Q: What surface does this nanobody cover on its target, a DUF2190 family protein?

The target sequence: MSDLNITAASVVPADTSTTIARGTAGGSITAGQVVYADPADNYRIKPAQATDEDEANNVVGIALNGAYSGQPIAYATSGDVTFNSAFTAASLYVLSGENAGGIAPSADLDDSTNTWYGVVLGIATSATNLRLGITKSGAKNP

The starting binder: EVQLVESGGGVVQPGGSLRLSCVASRINFEKLVMAWYRQTPGNQRDWLATILPNGNTAYADSVKGRFTVSRDNAKNTVYLQMNSLRPEDTALYYCRDLLFKYWGQGTLVTVSS

Predicted starting complex, target first:
């Protein structure tokens, strides 16, 4: 299983059509991490992991800046996001269960060692660009 | 058992159009990520188009502008509208569910005069 190796400094909105939301960080975040809004912590923004049902159900987007708890955070909710060259064009990407905030290829949902709650993030349109379509697709339990 | 069944293939002249259908059964279709692929003998299956549950689409450069993927959740069906067909589009066409990795059996499209 391999999460994508994301270089935080490379992460930007792809163009002006990228929808950006803002919130307050509830933990340590780096740009490029998948984040959720925690209703149990005043909707503060935290890295999400697919092994946690509540986190998976509350995914809101991809962090666009780094932050520590209490600091402002911006995140992309729709449109395209540009990263380092980590993607395979045409491939589907999902929230990782391996590392908090991780992005994984959809093939990693076949790992039977842990339950991942399926969250589709989007489709790579190139090696550097992910077209967001965040959808909670259900638990991985085969 | 989940099943994906393609239909709509046939013989068409260059420049013509054809609409493929793929019906999914025994699965919650509205949450699926659906894609179309094609294969010529001796080659890998080539990705053509993907449609997300929210309706967002992506296309391979070779078909962009000529092929359109769409879905009808009420009928558990994904479509591939193929326009301006060329002899190079001759292939066995497959639909696929990208989340659970099911494949259909394929429908043959032949573009020839």
């Amino acid at each position: 299983m391999s999460d994508l190796n994301i270089t935080a400094a490379s992460v930007v909105p792809a163009d002006t059509s990228t929808t950006i939301a803002r919130g307050t960080a509830g933990g340590s975040i780096t740009a490029g991490q998948v984040v959720y809004a925690d209703p149990a912590d005043n909707y503060r923004i935290k890295p999400a992991q697919a092994t946690d049902e509540d986190e998976a159900n509350n995914v809101v987007g991809i962090a666009l800046n780094g932050a520590y708890s209490g600091q402002p955070i911006a995140y992309a909710t729709s449109g395209d996001v540009t990263f380092n060259s980590a993607f395979t064009a045409a491939s589907l990407y999902v929230l990782s269960g391996e590392n908090a905030g991780g992005i994984a290829p959809s093939a990693d949902l076949d790992d039977s060692t842990n339950t991942w709650y399926g969250v589709v993030l989007g489709i790579a349109t190139s090696a550097t660009n992910l077209r967001l379509g965040i959808t909670k697709s259900g638990a991985k339990n085969p | 058992e989940v099943q994906l069944v393609e239909s709509g293939g046939g013989v068409v002249q260059p420049g013509g159009s054809l609409r493929l259908s793929c019906v999914a059964s025994r699965i919650n279709f509205e949450k699926l990520v659906m894609a179309w692929y094609r294969q010529t003998p001796g080659n890998q299956r080539d990705w053509l188009a993907t449609i997300l549950p929210n309706g967002n689409t992506a296309y391979a450069d070779s078909v962009k502008g000529r092929f359109t993927v769409s879905r009808d959740n009420a009928k558990n069906t994904v479509y591939l509208q193929m326009n301006s067909l060329r002899p190079e589009d001759t292939a066995l066409y497959y639909c696929r569910d990208l989340l659970f990795k099911y494949w259909g059996q394929g429908t043959l499209v032949t573009v020839s005069s």

A: It covers a largely hydrophobic patch of beta strands. Numbering sequentially along each chain, the binder's Val33 in CDR1 rests against target Leu92 and Val120, and framework Trp47 against target Ala90. In CDR2, Thr50, Leu52 and Ala58 gather around target Ile123, Pro53 meets target Thr135, and Asn56 and Thr57 hydrogen-bond to target Leu132 and Arg131, respectively. All structures and effects on binding here are computed predictions, not measurements.

Q: Does the binder gain affinity with glycine in place of Thr50 and histidine in place of Leu52?

A: No, predicted affinity falls sharply. Both original CDR2 residues lie against target Ile123, and the variant has no reliable placement. Glycine removes a side chain and histidine adds polarity, so poorer cover for that isoleucine is plausible, though either substitution could be responsible.

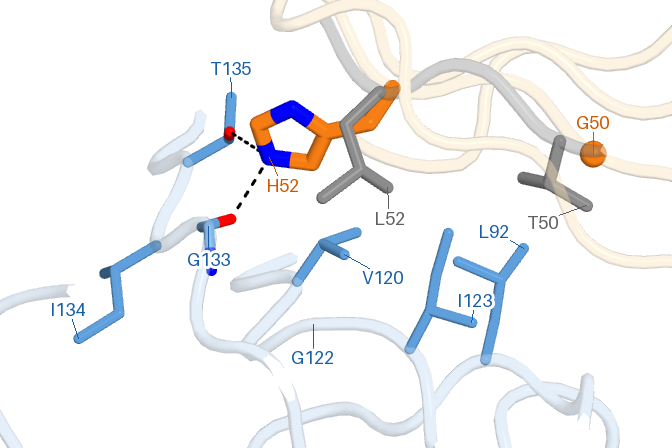
Glycine in place of Thr50 and histidine in place of Leu52, with old side chains gray, new ones orange and target residues, including Ile123, blue. In every panel, a dashed line is a polar contact in that particular model; the text counts only contacts that most of the models share.

Q: By your best estimate, do tyrosine in place of Phe100 and aspartate in place of Lys101 strengthen, weaken or preserve binding?

A: They strengthen it greatly, by this prediction, and both carry forward. In CDR3, Phe100 has no stable contact, whereas tyrosine grazes target Ser137. Lys101 brushes target Ser106, Ala107 and Asp110, while aspartate has no lasting partner. The binder's Leu98 also now packs against target Leu92. The pair may seat the loop better, but their own slight contacts don't explain the gain.

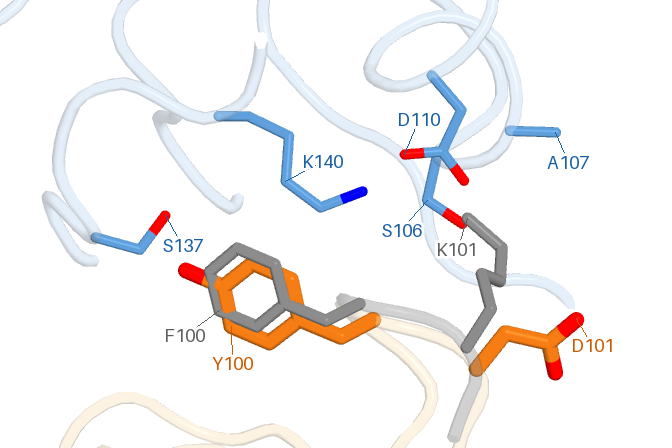
Tyrosine in place of Phe100 and aspartate in place of Lys101, with target Ser106, Asp110 and Ser137.

Q: How does binding shift, if at all, with proline in place of Ala58 and tryptophan in place of Leu99?

A: It is predicted to shift far downward from the best design so far. There, Ala58 lightly touches target Ile123, Thr125 and Arg131, and Leu99 in CDR3 skims target Leu92, Leu109, Val120 and Ser137. The variant's position is uncertain. Proline might distort the backbone, or tryptophan might be too bulky.

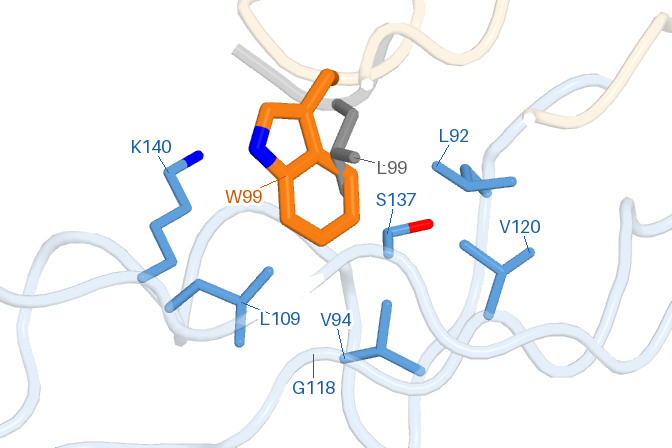
Tryptophan in place of Leu99, with target Leu92, Leu109 and Val120.

Q: Is phenylalanine in place of Val33 a gain-of-affinity substitution?

A: No, it greatly reduces predicted affinity. The ring keeps valine's contacts with target Leu92 and Val120 and reaches Gly122, but the binder's Asn56 loses its hydrogen bond to the backbone of target Leu132. Extra bulk in CDR1 may push CDR2 out of position.

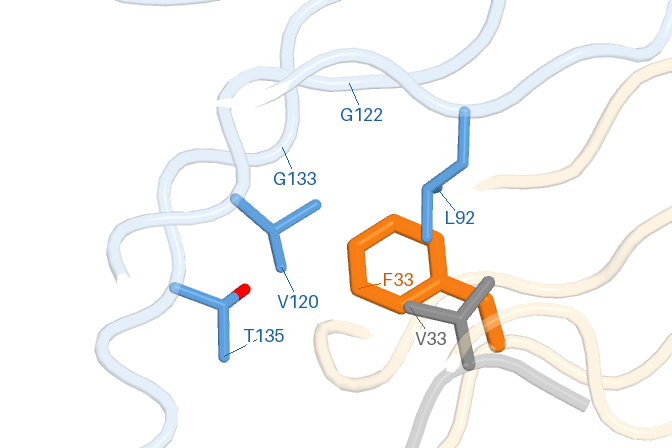
Phenylalanine in place of Val33, with target Leu92, Val120 and Gly122.

Q: What is your estimate for methionine in place of Leu52 with threonine in place of Asn54?

A: Modelled binding strengthens, making this the best design so far. Leucine leans on target Ile123, while methionine also reaches Gly122, Arg131, Leu132 and Gly133. Threonine settles against target Gly133, where asparagine only brushes Leu132, Gly133 and Thr135. A flexible, nonpolar methionine may follow the strands more closely, especially where glycines leave room, but the credit belongs to the pair.

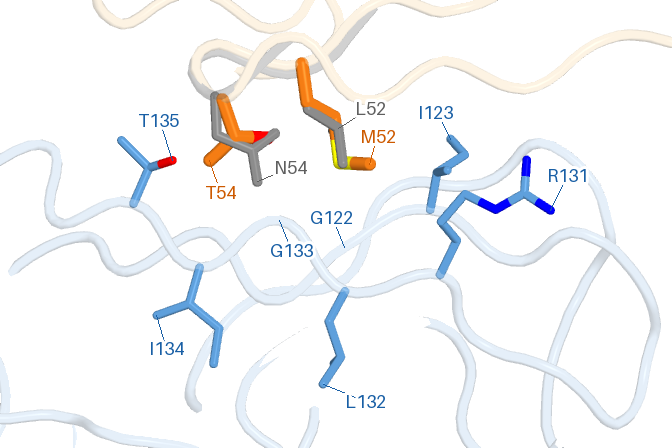
Methionine in place of Leu52 and threonine in place of Asn54, with target Gly122, Ile123 and Gly133.

Q: Does binding shift with glycine in place of Val33 and serine in place of Pro53?

A: It shifts steeply downward in the prediction, with no dependable bound arrangement. Glycine removes the side chain covering target Leu92 and Val120, and serine replaces the rigid ring against target Thr135. Lost packing and looser loops could both contribute.

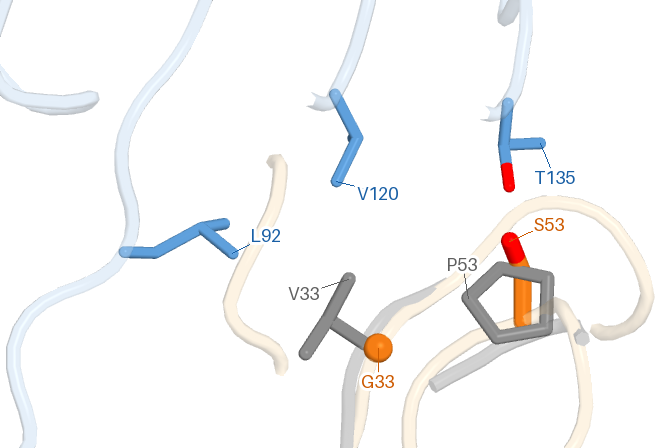
Glycine in place of Val33 and serine in place of Pro53, overlaid on the earlier design's pose, with target Leu92, Val120 and Thr135.

Q: Does affinity improve with tryptophan in place of Thr54 and lysine in place of Tyr100?

A: No, computed affinity drops a long way. Thr54 sits against target Gly133 and Tyr100 just reaches target Asp110, but the variant cannot be placed with confidence. Tryptophan may be too large so near the target's backbone, although lysine's share is unknown.

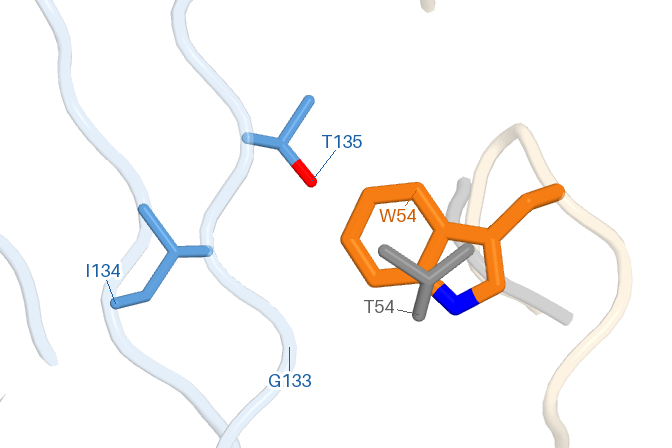
Tryptophan in place of Thr54, with target Gly133, Ile134 and Thr135.

Q: Would glutamine in place of Met52 strengthen, weaken or preserve binding?

A: It weakens it greatly, by this prediction. Glutamine keeps target Ile123 and hydrogen-bonds to the backbone of Arg131, but gives up methionine's packing against Gly122 and Arg131 through Gly133. The side chains are similar in length, which suggests that broad nonpolar contact matters more here than an added hydrogen bond.

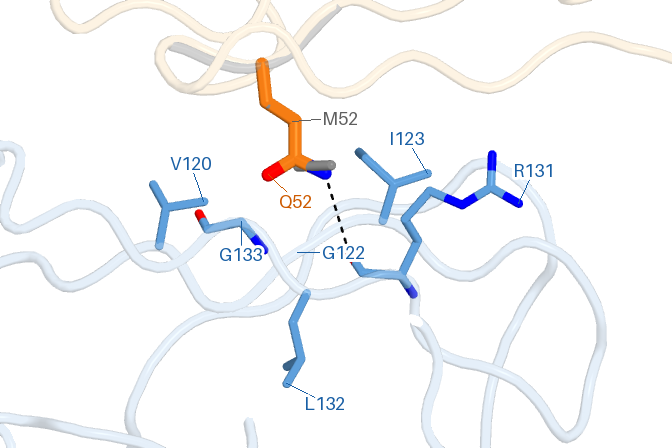
Glutamine in place of Met52, with target Ile123 and Arg131.

Q: Which way, if any, does binding move with leucine in place of Lys31 and lysine in place of Tyr100?

A: Predicted binding moves downward. Lys31 in CDR1 hydrogen-bonds to the backbone of target Lys136, whereas leucine merely grazes Thr135. Position 100 trades a faint contact with target Asp110 for one with Pro142. The binder's Leu99 gains packing against target Val120, but Leu98 loses a backbone hydrogen bond to target Ser106. The lost bond at position 31 may matter, though neither substitution is isolated.

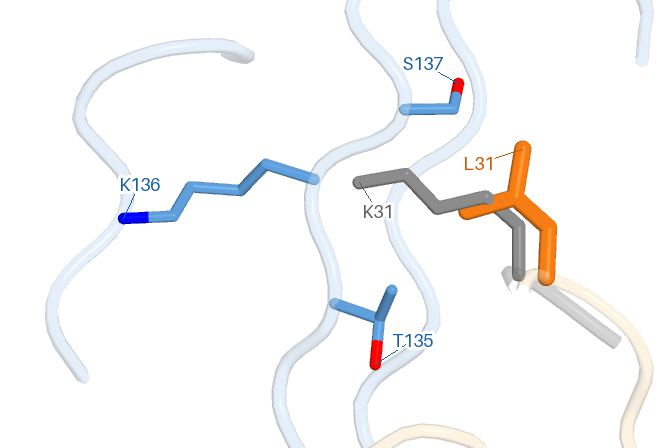
Leucine in place of Lys31, with target Thr135, Lys136 and Ser137.

Q: Does alanine in place of Leu32 raise affinity?

A: No, predicted affinity is about unchanged, and Leu32 stays. Neither side chain at this CDR1 position makes steady contact with the target. Elsewhere, Leu99 and Tyr100 gain packing against target Val120 and Ala139, respectively, while Leu98 loses its bond to target Ser106. These differences may be minor or may cancel.

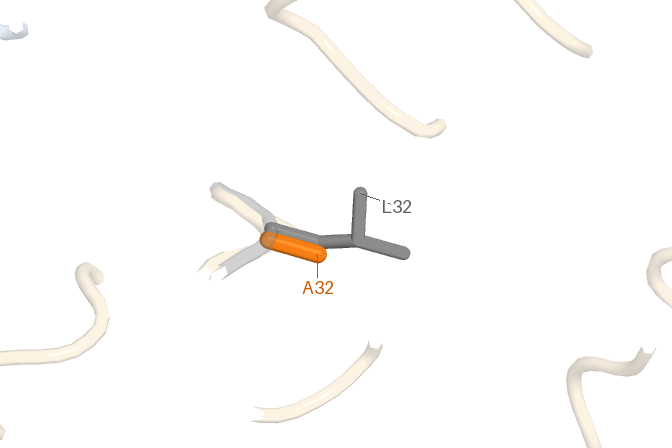
Alanine in place of Leu32, with no target residue near enough to draw.

Q: What do you expect from isoleucine in place of Thr50 with leucine in place of Pro53?

A: Much weaker binding is expected. Isoleucine keeps target Ile123 and adds Ala90, and leucine still meets target Thr135, but the binder's Val33 loses target Val120. The larger side chains may prop the binder away from that part of the patch, despite their suitable hydrophobicity.

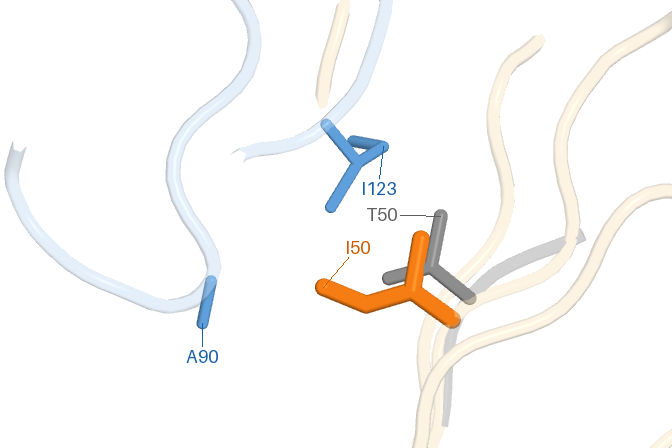
Isoleucine in place of Thr50, with target Ala90 and Ile123.

Q: How does binding respond to isoleucine in place of Val33?

A: It shifts far downward in the model. Valine fits against target Leu92 and Val120, while isoleucine, only one carbon larger, leaves no trustworthy placement. Together with the phenylalanine and glycine variants, this suggests a space closely matched to valine.

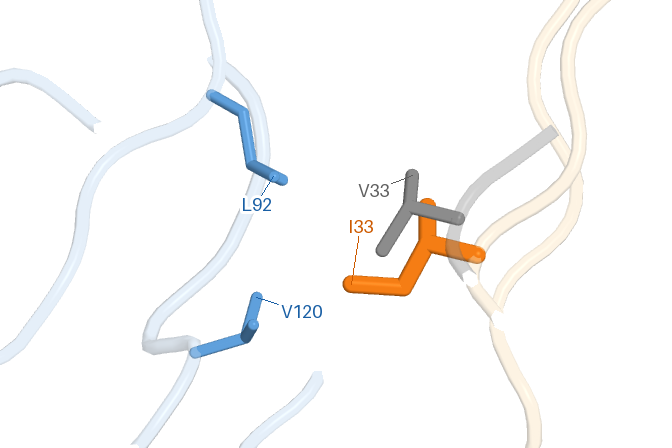
Isoleucine in place of Val33, with target Leu92 and Val120.

Q: Is phenylalanine in place of Leu98 a gain-of-affinity substitution?

A: No, it reduces predicted affinity severely. This CDR3 leucine lies against target Leu92, and its backbone hydrogen-bonds to target Ser106. Phenylalanine's contacts cannot be read reliably, but a broad, rigid ring may not fit where the branched leucine does.

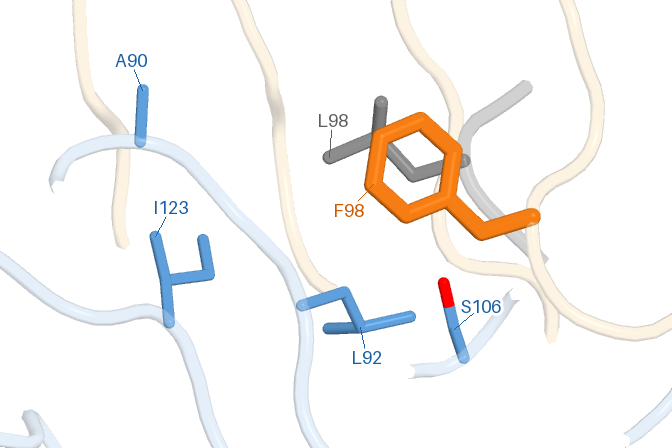
Phenylalanine in place of Leu98, with target Leu92 and Ser106.

Q: Would histidine in place of Thr54 and tyrosine in place of Ala58 strengthen, weaken or preserve binding?

A: They weaken it greatly, as computed, and no convincing complex emerges. Thr54 lies against target Gly133, and Ala58 close to target Ile123, Thr125 and Arg131. Both substitutions put rings where compact CDR2 residues face the strands, so crowding at either is plausible.

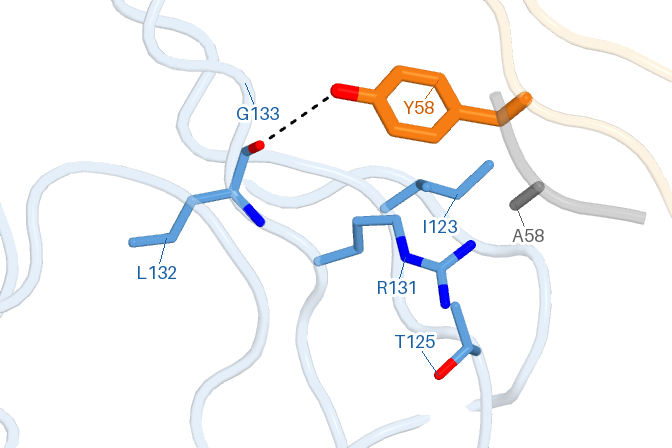
Tyrosine in place of Ala58, with target Ile123, Thr125 and Arg131.

Q: How does binding shift, if at all, with threonine in place of Asn56?

A: Predicted binding shifts upward, and this becomes the best design so far. Asparagine's hydrogen bond to the backbone of target Leu132 gives way to threonine packing against Arg131, and the binder's Leu98 loses its bond to target Ser106. Threonine's methyl group may suit the nonpolar stretch of the arginine side chain. Neither lost bond appears essential.

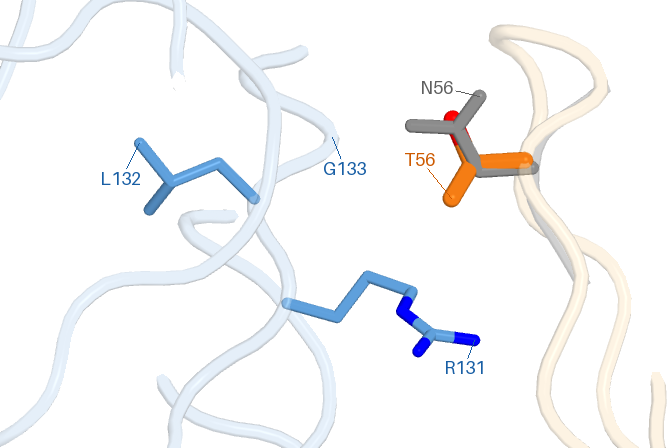
Threonine in place of Asn56, with target Arg131, Leu132 and Gly133.

Q: Is there an affinity gain with phenylalanine in place of both Ala58 and Leu98?

A: No, there is a large predicted loss. Alanine's light contact with target Ile123, Thr125 and Arg131 and leucine's packing against target Leu92 give way to an uncertain arrangement. Phenylalanine at 98 is already damaging alone, so this says little about position 58.

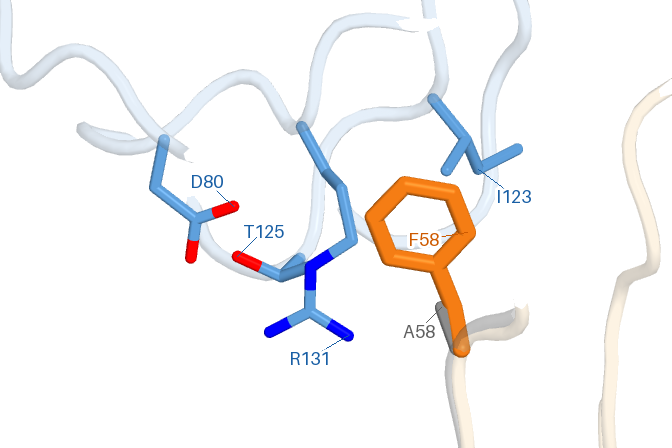
Phenylalanine in place of Ala58, overlaid on the earlier design's pose, with target Ile123, Thr125 and Arg131.

Q: What is your best estimate for isoleucine in place of Leu98 with arginine in place of Leu99?

A: Modelled binding weakens sharply, and the binder has no clear placement. Leu98 rests against target Leu92, and Leu99 skims target Leu92, Leu109, Val120 and Ser137. Moving the branch point may spoil the first fit, or arginine's charge may be costly beside this mostly nonpolar surface.

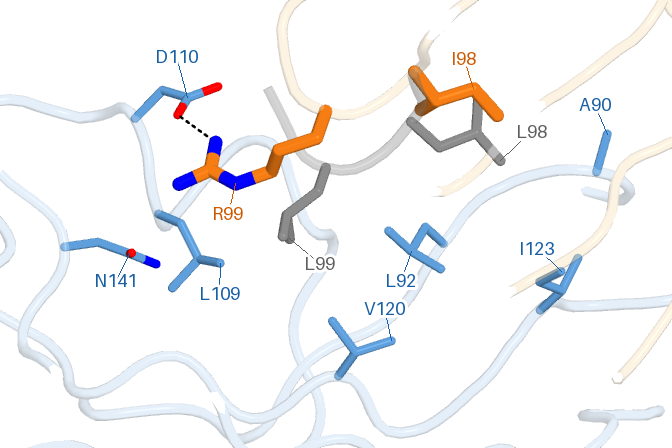
Isoleucine in place of Leu98 and arginine in place of Leu99, with target Leu92, Leu109 and Val120.

Q: Which design is best overall?

A: The one with methionine in place of Leu52, threonine in place of both Asn54 and Asn56, tyrosine in place of Phe100 and aspartate in place of Lys101. It is predicted to bind far better than the starting binder, with a confidently modelled interface.

Its sequence: EVQLVESGGGVVQPGGSLRLSCVASRINFEKLVMAWYRQTPGNQRDWLATIMPTGTTAYADSVKGRFTVSRDNAKNTVYLQMNSLRPEDTALYYCRDLLYDYWGQGTLVTVSS

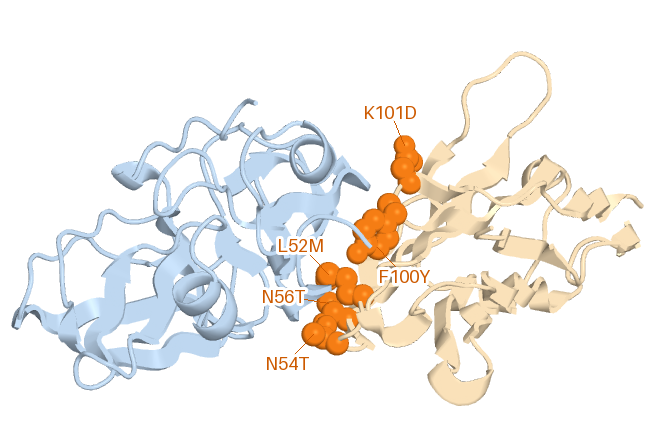
The whole final complex, with the target pale blue, the binder pale orange and side chains that differ from the start as orange spheres.

Q: What does this target want from a binder?

A: The predictions favor closely fitted, mostly nonpolar side chains over its strands: Val33 on target Leu92 and Val120, Leu98 on target Leu92, Trp47 on target Ala90 and Thr50 on target Ile123. They favor flexible methionine at 52, with compact Pro53, Thr54 and Thr56 against target Thr135, Gly133 and Arg131, respectively. Hydrogen bonds join Lys31 to the backbone of target Lys136, and the backbone of Thr57 to target Arg131. Tyr100 and Asp101 are favored as a pair, with the tyrosine ending up against target Pro142.

They argue most directly against enlarging Val33, putting polar glutamine at 52 or placing phenylalanine at 98. Less certainly, since those substitutions come in pairs, they discourage aromatic rings at 54 and 58, bulk or charge at 99, lysine at 100 and glycine at packing positions. On this surface, they favor matching shape over simply adding hydrophobic bulk or hydrogen bonds.